Student: The target is the 6-hydroxypseudooxynicotine dehydrogenase complex subunit alpha from Pseudomonadota.

Target sequence: MKPAPFAYCRAGTLDEALDALRTHGADARVLAGGQSLVAMLNMRLARPQVLVDIMRIGALAEVRHAGGQLRIGAGVRQAALLARPGLAGEAPLLGLALPWVGHYQTRARGTVCGSVAHADPSAEIPLCLLALDGAVHLRSAAGARVIGAADFFLGTMQTARRDDELIEAVSLPDALSGRRCGFAEIGRRHGDFAIVAAAAVATADGVRLAIGGVADRPVLRLLPRIGGTALDDALNDIAWSLDARADFHADARYRRDLVRHLGRQVIGEALA

Starting nanobody, numbered sequentially along the chain: EVQLVESGGGLVQAGGSLRLSCVASGIDVDEVTMAWYRQPPGNERDWVATISYGVILEADSVKGRFTVSRDNAKNTLYLQMNSLEPEDTATYYCWDLAHNIWGQGTLVTVSS

Predicted complex (target, then binder):
Amino acid sequence: MKPAPFAYCRAGTLDEALDALRTHGADARVLAGGQSLVAMLNMRLARPQVLVDIMRIGALAEVRHAGGQLRIGAGVRQAALLARPGLAGEAPLLGLALPWVGHYQTRARGTVCGSVAHADPSAEIPLCLLALDGAVHLRSAAGARVIGAADFFLGTMQTARRDDELIEAVSLPDALSGRRCGFAEIGRRHGDFAIVAAAAVATADGVRLAIGGVADRPVLRLLPRIGGTALDDALNDIAWSLDARADFHADARYRRDLVRHLGRQVIGEALA
Amino acid sequence: EVQLVESGGGLVQAGGSLRLSCVASGIDVDEVTMAWYRQPPGNERDWVATISYGVILEADSVKGRFTVSRDNAKNTLYLQMNSLEPEDTATYYCWDLAHNIWGQGTLVTVSS
Repeated sequence: MKPAPFAYCRAGTLDEALDALRTHGADARVLAGGQSLVAMLNMRLARPQVLVDIMRIGALAEVRHAGGQLRIGAGVRQAALLARPGLAGEAPLLGLALPWVGHYQTRARGTVCGSVAHADPSAEIPLCLLALDGAVHLRSAAGARVIGAADFFLGTMQTARRDDELIEAVSLPDALSGRRCGFAEIGRRHGDFAIVAAAAVATADGVRLAIGGVADRPVLRLLPRIGGTALDDALNDIAWSLDARADFHADARYRRDLVRHLGRQVIGEALA
Repeated sequence: EVQLVESGGGLVQAGGSLRLSCVASGIDVDEVTMAWYRQPPGNERDWVATISYGVILEADSVKGRFTVSRDNAKNTLYLQMNSLEPEDTATYYCWDLAHNIWGQGTLVTVSS
């Protein structure tokens, strides 16, 4: 009995991965770490799909500083980034947030770019990419493009990535390297996605505040350096602007309370 | 089955202190996010404090006066209330966010 026609493609080079995506279009999915077994089982049980495994492409497994940016390749695992010497100087926010991503086994298997591609509204890495003014580097057989994090996340598990594109890397600008930051989240229990997550990065002009878990995507707000009542008013406006919804575990009022208090905390940490 | 039992409420004079307890069964208090709420007479429940894995948050009205904590060995959540004011008069509830379970409440009355 023949196996399904396009079950698994193990790419050895970037060009091989891009050719597979061009050839199979919407029938192809990039496989980058931690979901490989589940995806293979789903292909066998649900319908024919091609999985393009990129984890053997050595050029994608690099974290390097180039062109005024810290570039994190598509093959870089979350645990490997967390263990990187110098991460605290390059992107302290990621050092604060990565321990919150699931459990150790999740971080050991999952990639940084894989979390960005999945685009769960409650995920920590998309939130941090937005807060750090990061960018997503997309490649297809036809070319390359770069999209800022603010334009990449379009909705719940919906992104600007096209079906024939691979996320080759994400990047963080040197302009925010080593900036003071804050991170906090509240979830139902340890290891769960947050019901509210907040990340703040100090800038020359004020602070970048990103909020996750409330809207259908991470949301960025730029604030001047303010405190006291002015900060409270700004956080209240932000909390109401996020259109929080009640669910089984939290009502909209409680989520707005968390946005205000987590926001104040992480801004305080970033501006301390 | 998850159960939460509050105790420690009572009558106290303004400026006084009181410690509330919430004994949990069916969960471990260090594995879930827990909160304190209060319901003043004739009003809706108001958030007081949340304790989560690694994060403690307090409402502005009680910050600096109330402290939330937990004792994992006794599986108990605490609310230490200092510098009590008549406006703190309410029924106090503990809440298990993960299971959406409330305790029965304990009444705190602060006299002027």

Tutor: Every structure and binding effect we discuss is a computed prediction, not a measurement.

Student: What does Tyr53→His/Asn100→Lys do in the binder?

Tutor: It ranks lower than the starting design, which remains our template, the best design so far. In CDR2, histidine rests against target His190 just as tyrosine does. In CDR3, Asn100 lies against target Phe248 and hydrogen-bonds to its backbone, whereas lysine only grazes target His249. That loss may matter, but the two changes aren't separated.

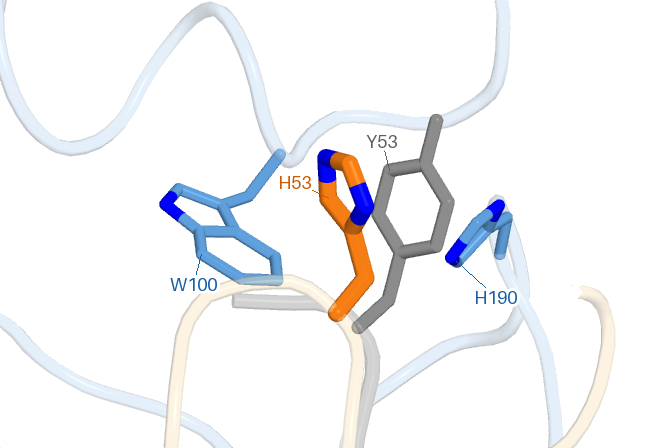
Tyr53→His beside target Trp100 and His190, with the old side chain gray, the new one orange and target residues blue. These views use one predicted model apiece and draw its polar contacts as dashes; the text counts only contacts that most of the models share.

Student: And Glu58→Asp/Leu97→Phe?

Tutor: That variant scores far below the template. Binder Glu58 bonds through its backbone to target His261, and Leu97 nestles among target Arg188, Ile195, His249 and Tyr254. The variant can't be placed reliably, so crowding by the larger ring is only a guess.

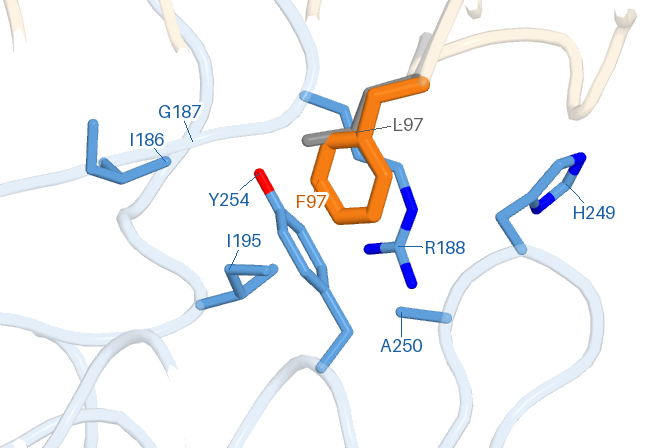
Leu97→Phe with target Arg188, Ile195, His249 and Tyr254.

Student: What about Ser52→Gln?

Tutor: It ranks far worse. This CDR2 serine just brushes target Ile186 and Gly187, and with glutamine no dependable binding arrangement emerges. There may be room only for a small side chain.

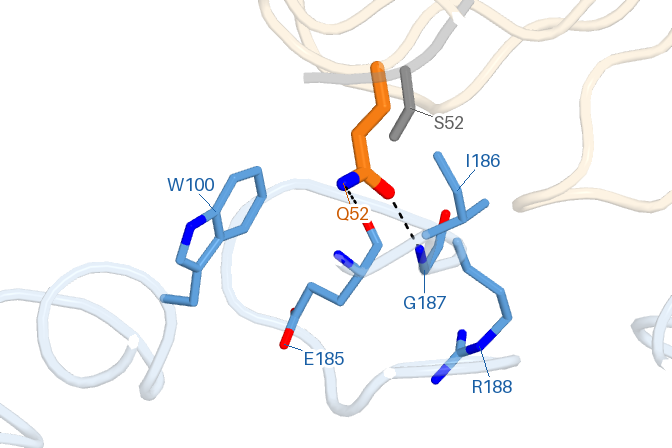
Ser52→Gln with target Ile186, Gly187 and their neighbors.

Student: How does Leu97→Gln fare?

Tutor: It outperforms the template in silico and replaces it. Glutamine gives up leucine's contacts with target Arg188, Ile195 and His249, but stays against target Tyr254 and hydrogen-bonds to both that tyrosine and the target's Gly187 backbone. Its amide probably satisfies polar groups that a hydrocarbon cannot. Elsewhere, binder Thr33 gains a bond to the backbone of target Arg188, and binder Tyr53 meets target Trp100.

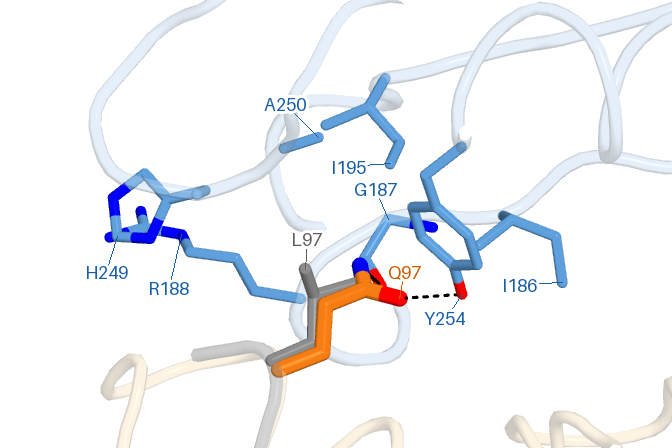
Leu97→Gln with target Gly187, Ile195 and Tyr254.

Student: With Gln97 in place, what comes of Thr50→Met/His99→Val?

Tutor: This is expected to be a much weaker binder. In the template, Thr50 hydrogen-bonds to target Tyr254 and His99 skims target Arg189. The variant's placement is too uncertain to read contacts from. Methionine lacks threonine's hydroxyl, though either change could be responsible.

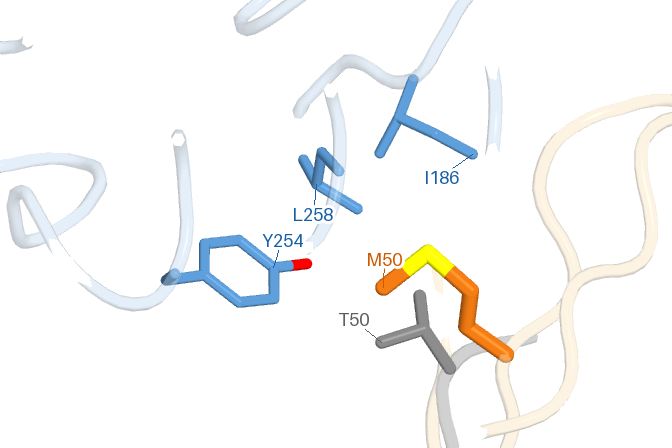
Thr50→Met with target Ile186, Tyr254 and Leu258.

Student: And Ser52→Ile?

Tutor: It ranks far lower. Serine's light touch on target Ile186 and Gly187 gives way to a complex with no trustworthy orientation. Polar glutamine and nonpolar isoleucine both fare badly here, which points to size as the problem.

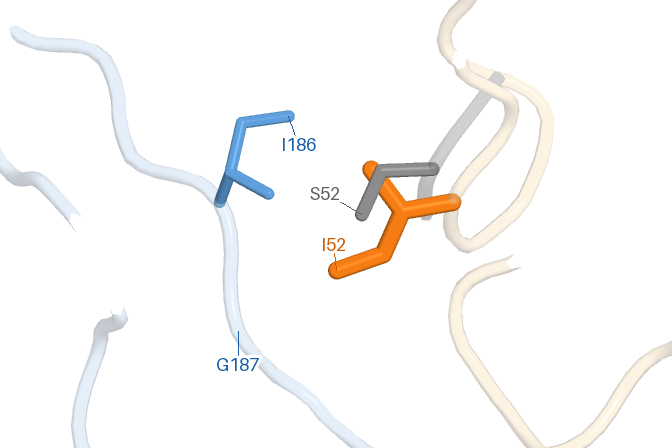
Ser52→Ile with target Ile186 and Gly187.

Student: What happens with Asp28→Leu/Ser52→Gly?

Tutor: It ranks about level with the template, so neither change is kept. Binder position 28, in CDR1, has no lasting contact with the target either way. Glycine at 52 still brushes target Ile186, consistent with a site that accepts small residues.

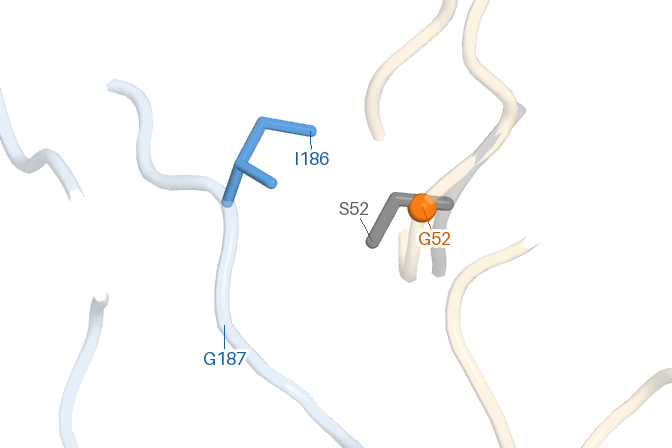
Ser52→Gly with target Ile186 and Gly187.

Student: How about Asn100→Leu in the binder?

Tutor: It underperforms badly in silico. In this template the asparagine only grazes target Phe248. Leucine holds no steady contact, while binder Gln97 picks up one with target Ile195. These small shifts don't explain so large a drop.

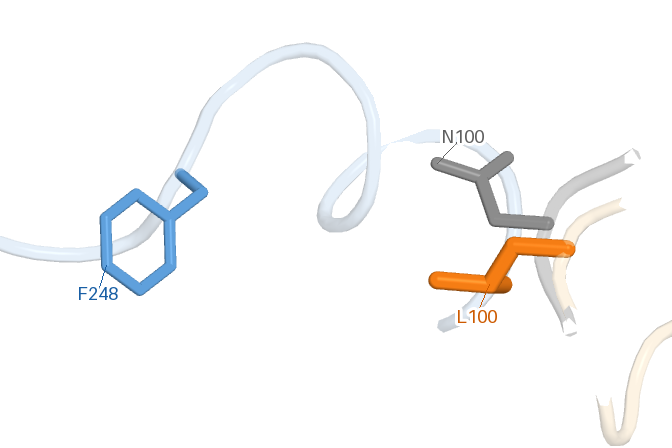
Asn100→Leu with target Phe248.

Student: And Gln97→Asn/His99→Leu?

Tutor: The pair scores far below the template. Asparagine keeps the hydrogen bond to target Tyr254, but bonds to the target backbone at His249 instead of Gly187. Binder Thr33 also loses its added bond to target Arg188, and Leu99 only skims target Arg189 and Phe248. Being one carbon shorter than glutamine, asparagine may not reach Gly187, though the leucine could share the blame.

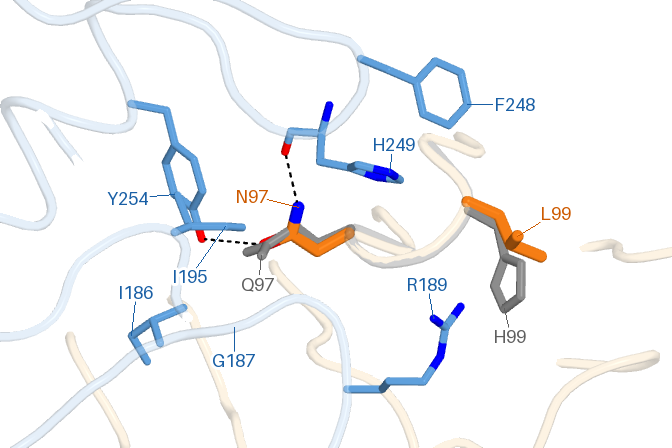
Gln97→Asn/His99→Leu with target Gly187, Arg189, Phe248, His249 and Tyr254.

Student: What does Tyr53→Trp/His99→Asn do?

Tutor: It ranks higher and becomes the template. Tryptophan keeps tyrosine's contacts with target Trp100 and His190 and extends to target Arg189. Asn99 hydrogen-bonds to that arginine, which histidine hardly reaches. Binder Ala98 settles against it too, although Thr33 loses its added bond to target Arg188. A broader ring and an amide acceptor both plausibly suit an arginine neighbor, but neither can take sole credit.

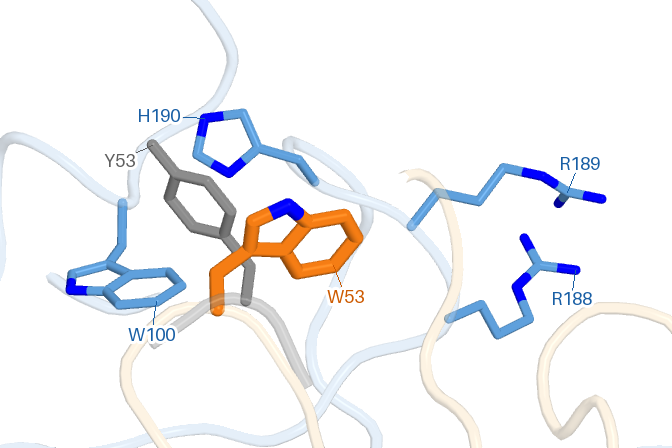
Tyr53→Trp with target Trp100, Arg188, Arg189 and His190.

Student: What about Leu57→Ala/Ala98→Arg?

Tutor: It ranks far worse. Binder Leu57 covers target Ile186, His261 and Leu262, while alanine reaches only His261. Arg98 keeps the contacts with target Arg188 and Arg189 but brings its positive charge close to the latter, and binder Asn99 loses its bond there. Lost hydrophobic packing and charge repulsion may both contribute, outweighing new contacts from binder Thr33, Trp47 and Thr50.

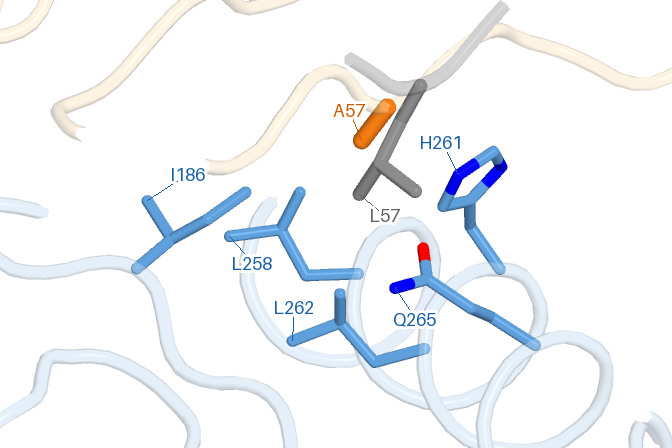
Leu57→Ala with target Ile186, His261 and Leu262.

Student: And Gln97→Leu on this template?

Tutor: The reversal is expected to be a much weaker binder. Leucine lies against target Ile195 and Tyr254, but glutamine's hydrogen bonds to target Gly187 and Tyr254 are gone. A new backbone bond from binder Ala98 to target Arg189 doesn't compensate. Single changes in both directions now favor glutamine.

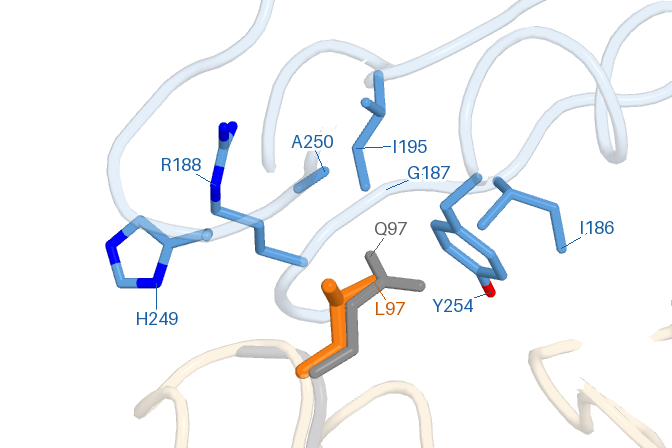
Gln97→Leu with target Gly187, Ile195 and Tyr254.

Student: How does Trp53→Asp/Trp95→Tyr come out?

Tutor: It scores far below the template. Aspartate scarcely reaches target Trp100 and His190, where Trp53 sits snugly. In CDR3, Trp95 leans on target His249 and Tyr254, but tyrosine finds no stable partner. Binder Gln97 also loses its bond to target Gly187. Less aromatic surface is a likely cause, at either position or both.

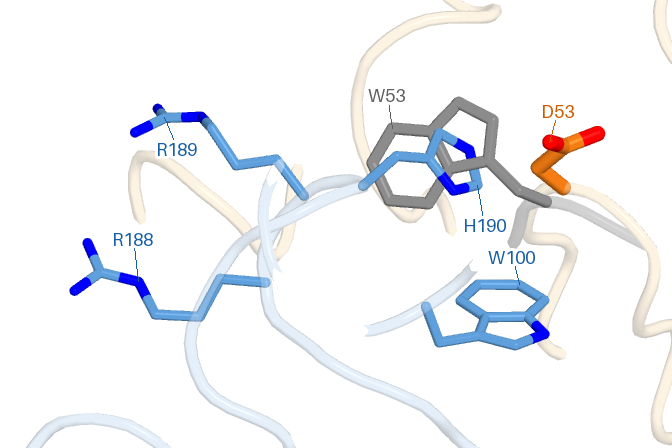
Trp53→Asp with target Trp100, Arg189 and His190.

Student: What of Gly54→Arg/Gln97→Met?

Tutor: It underperforms in silico. Arginine in CDR2 reaches target Trp100, where glycine has no regular contact. Methionine fits against target Arg188, Ile195 and Tyr254 and bonds to Arg188 through its own backbone, but lacks glutamine's side-chain hydrogen bonds. Given the leucine result, that loss is the likelier cause.

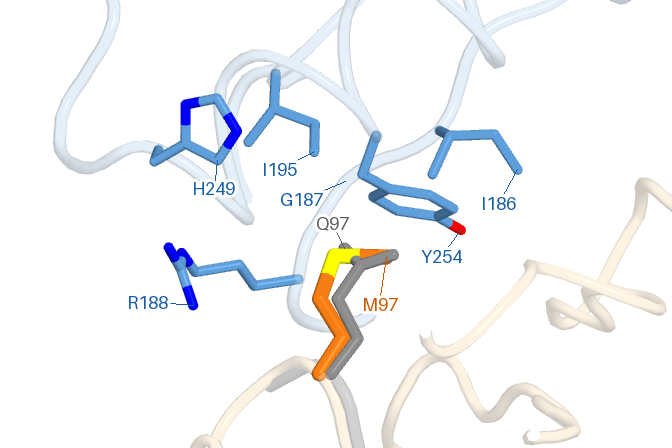
Gln97→Met with target Gly187, Arg188, Ile195 and Tyr254.

Student: And Ser52→Gly/Gly54→Arg?

Tutor: This variant scores above the template and takes its place. Gly52, like serine, just brushes target Ile186, and Arg54 again lies against target Trp100. Binder Trp53 trades target Arg189 for target Pro99, and Thr33 regains its bond to the target's Arg188 backbone. Arginine's flat, charged group often pairs well with an aromatic ring, and glycine may let the loop adjust, but neither change appears alone.

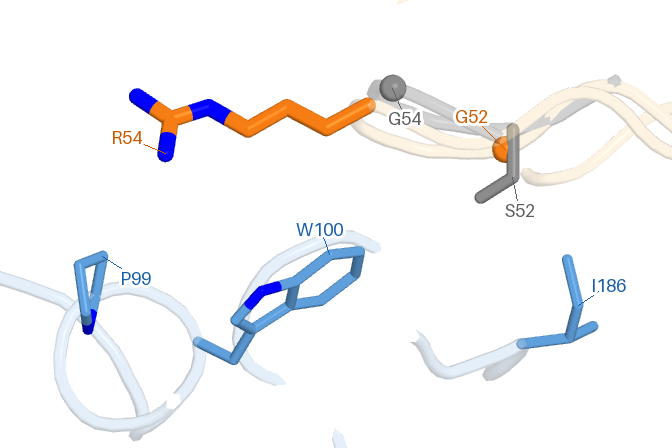
Ser52→Gly/Gly54→Arg with target Pro99, Trp100 and Ile186.

Student: What does Thr50→Met do by itself?

Tutor: It ranks far lower, so threonine stays. Thr50 hydrogen-bonds to target Tyr254, while methionine again leaves no credible model of the complex. This change is enough to do the damage, perhaps through the missing hydroxyl, the extra bulk or both.

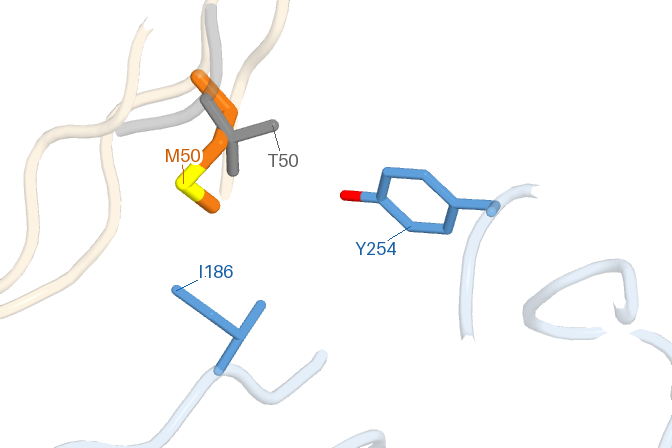
Thr50→Met with target Ile186 and Tyr254.

Student: Which design is best overall?

Tutor: The one carrying Ser52→Gly/Tyr53→Trp/Gly54→Arg/Leu97→Gln/His99→Asn. It ranks far better than the start, and its interface is predicted with confidence.

Final sequence: EVQLVESGGGLVQAGGSLRLSCVASGIDVDEVTMAWYRQPPGNERDWVATIGWRVILEADSVKGRFTVSRDNAKNTLYLQMNSLEPEDTATYYCWDQANNIWGQGTLVTVSS

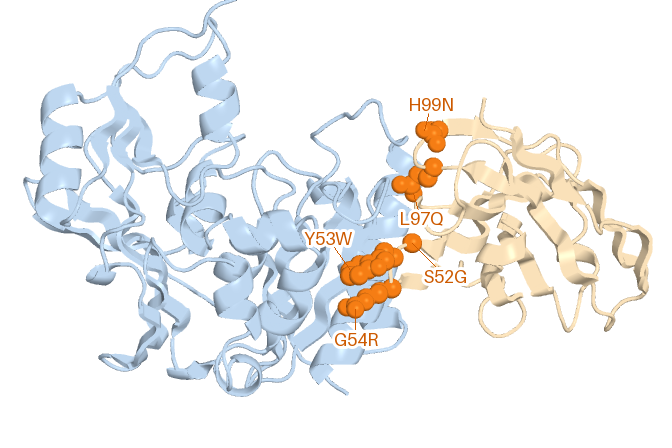
The whole final complex, with the target pale blue, the binder pale orange and side chains that differ from the start as orange spheres.

Student: So what does this target want from a binder?

Tutor: The predictions favor hydrogen bonds to target Tyr254 and the target backbone at Gly187 and Arg188. Binder Gln97 bridges Tyr254 and Gly187, Thr50 bonds to the same tyrosine, and Thr33, never varied, holds that backbone.

Around these bonds, they favor broad packing: binder Trp95 on target Tyr254, Leu57 on target Ile186, His261 and Leu262, and Trp53 and Arg54 on target Trp100. Beside target Arg189, they favor the binder's uncharged Ala98 and Asn99. These preferences come from paired changes, so each is less certain.

The binder's framework also contributes, though no variant tests it. Trp47 lies against target Tyr254, Asp257 and His261, Glu44 and Asp46 form salt bridges with target Arg253, and Asp60 forms one with target Arg264.

In the binder, the predictions argue most clearly against larger residues at 52, methionine at 50 and leucine at 97 or 100. More tentatively, they discourage shrinking 53, 57 or 95, or placing a positive charge at 98 beside target Arg189.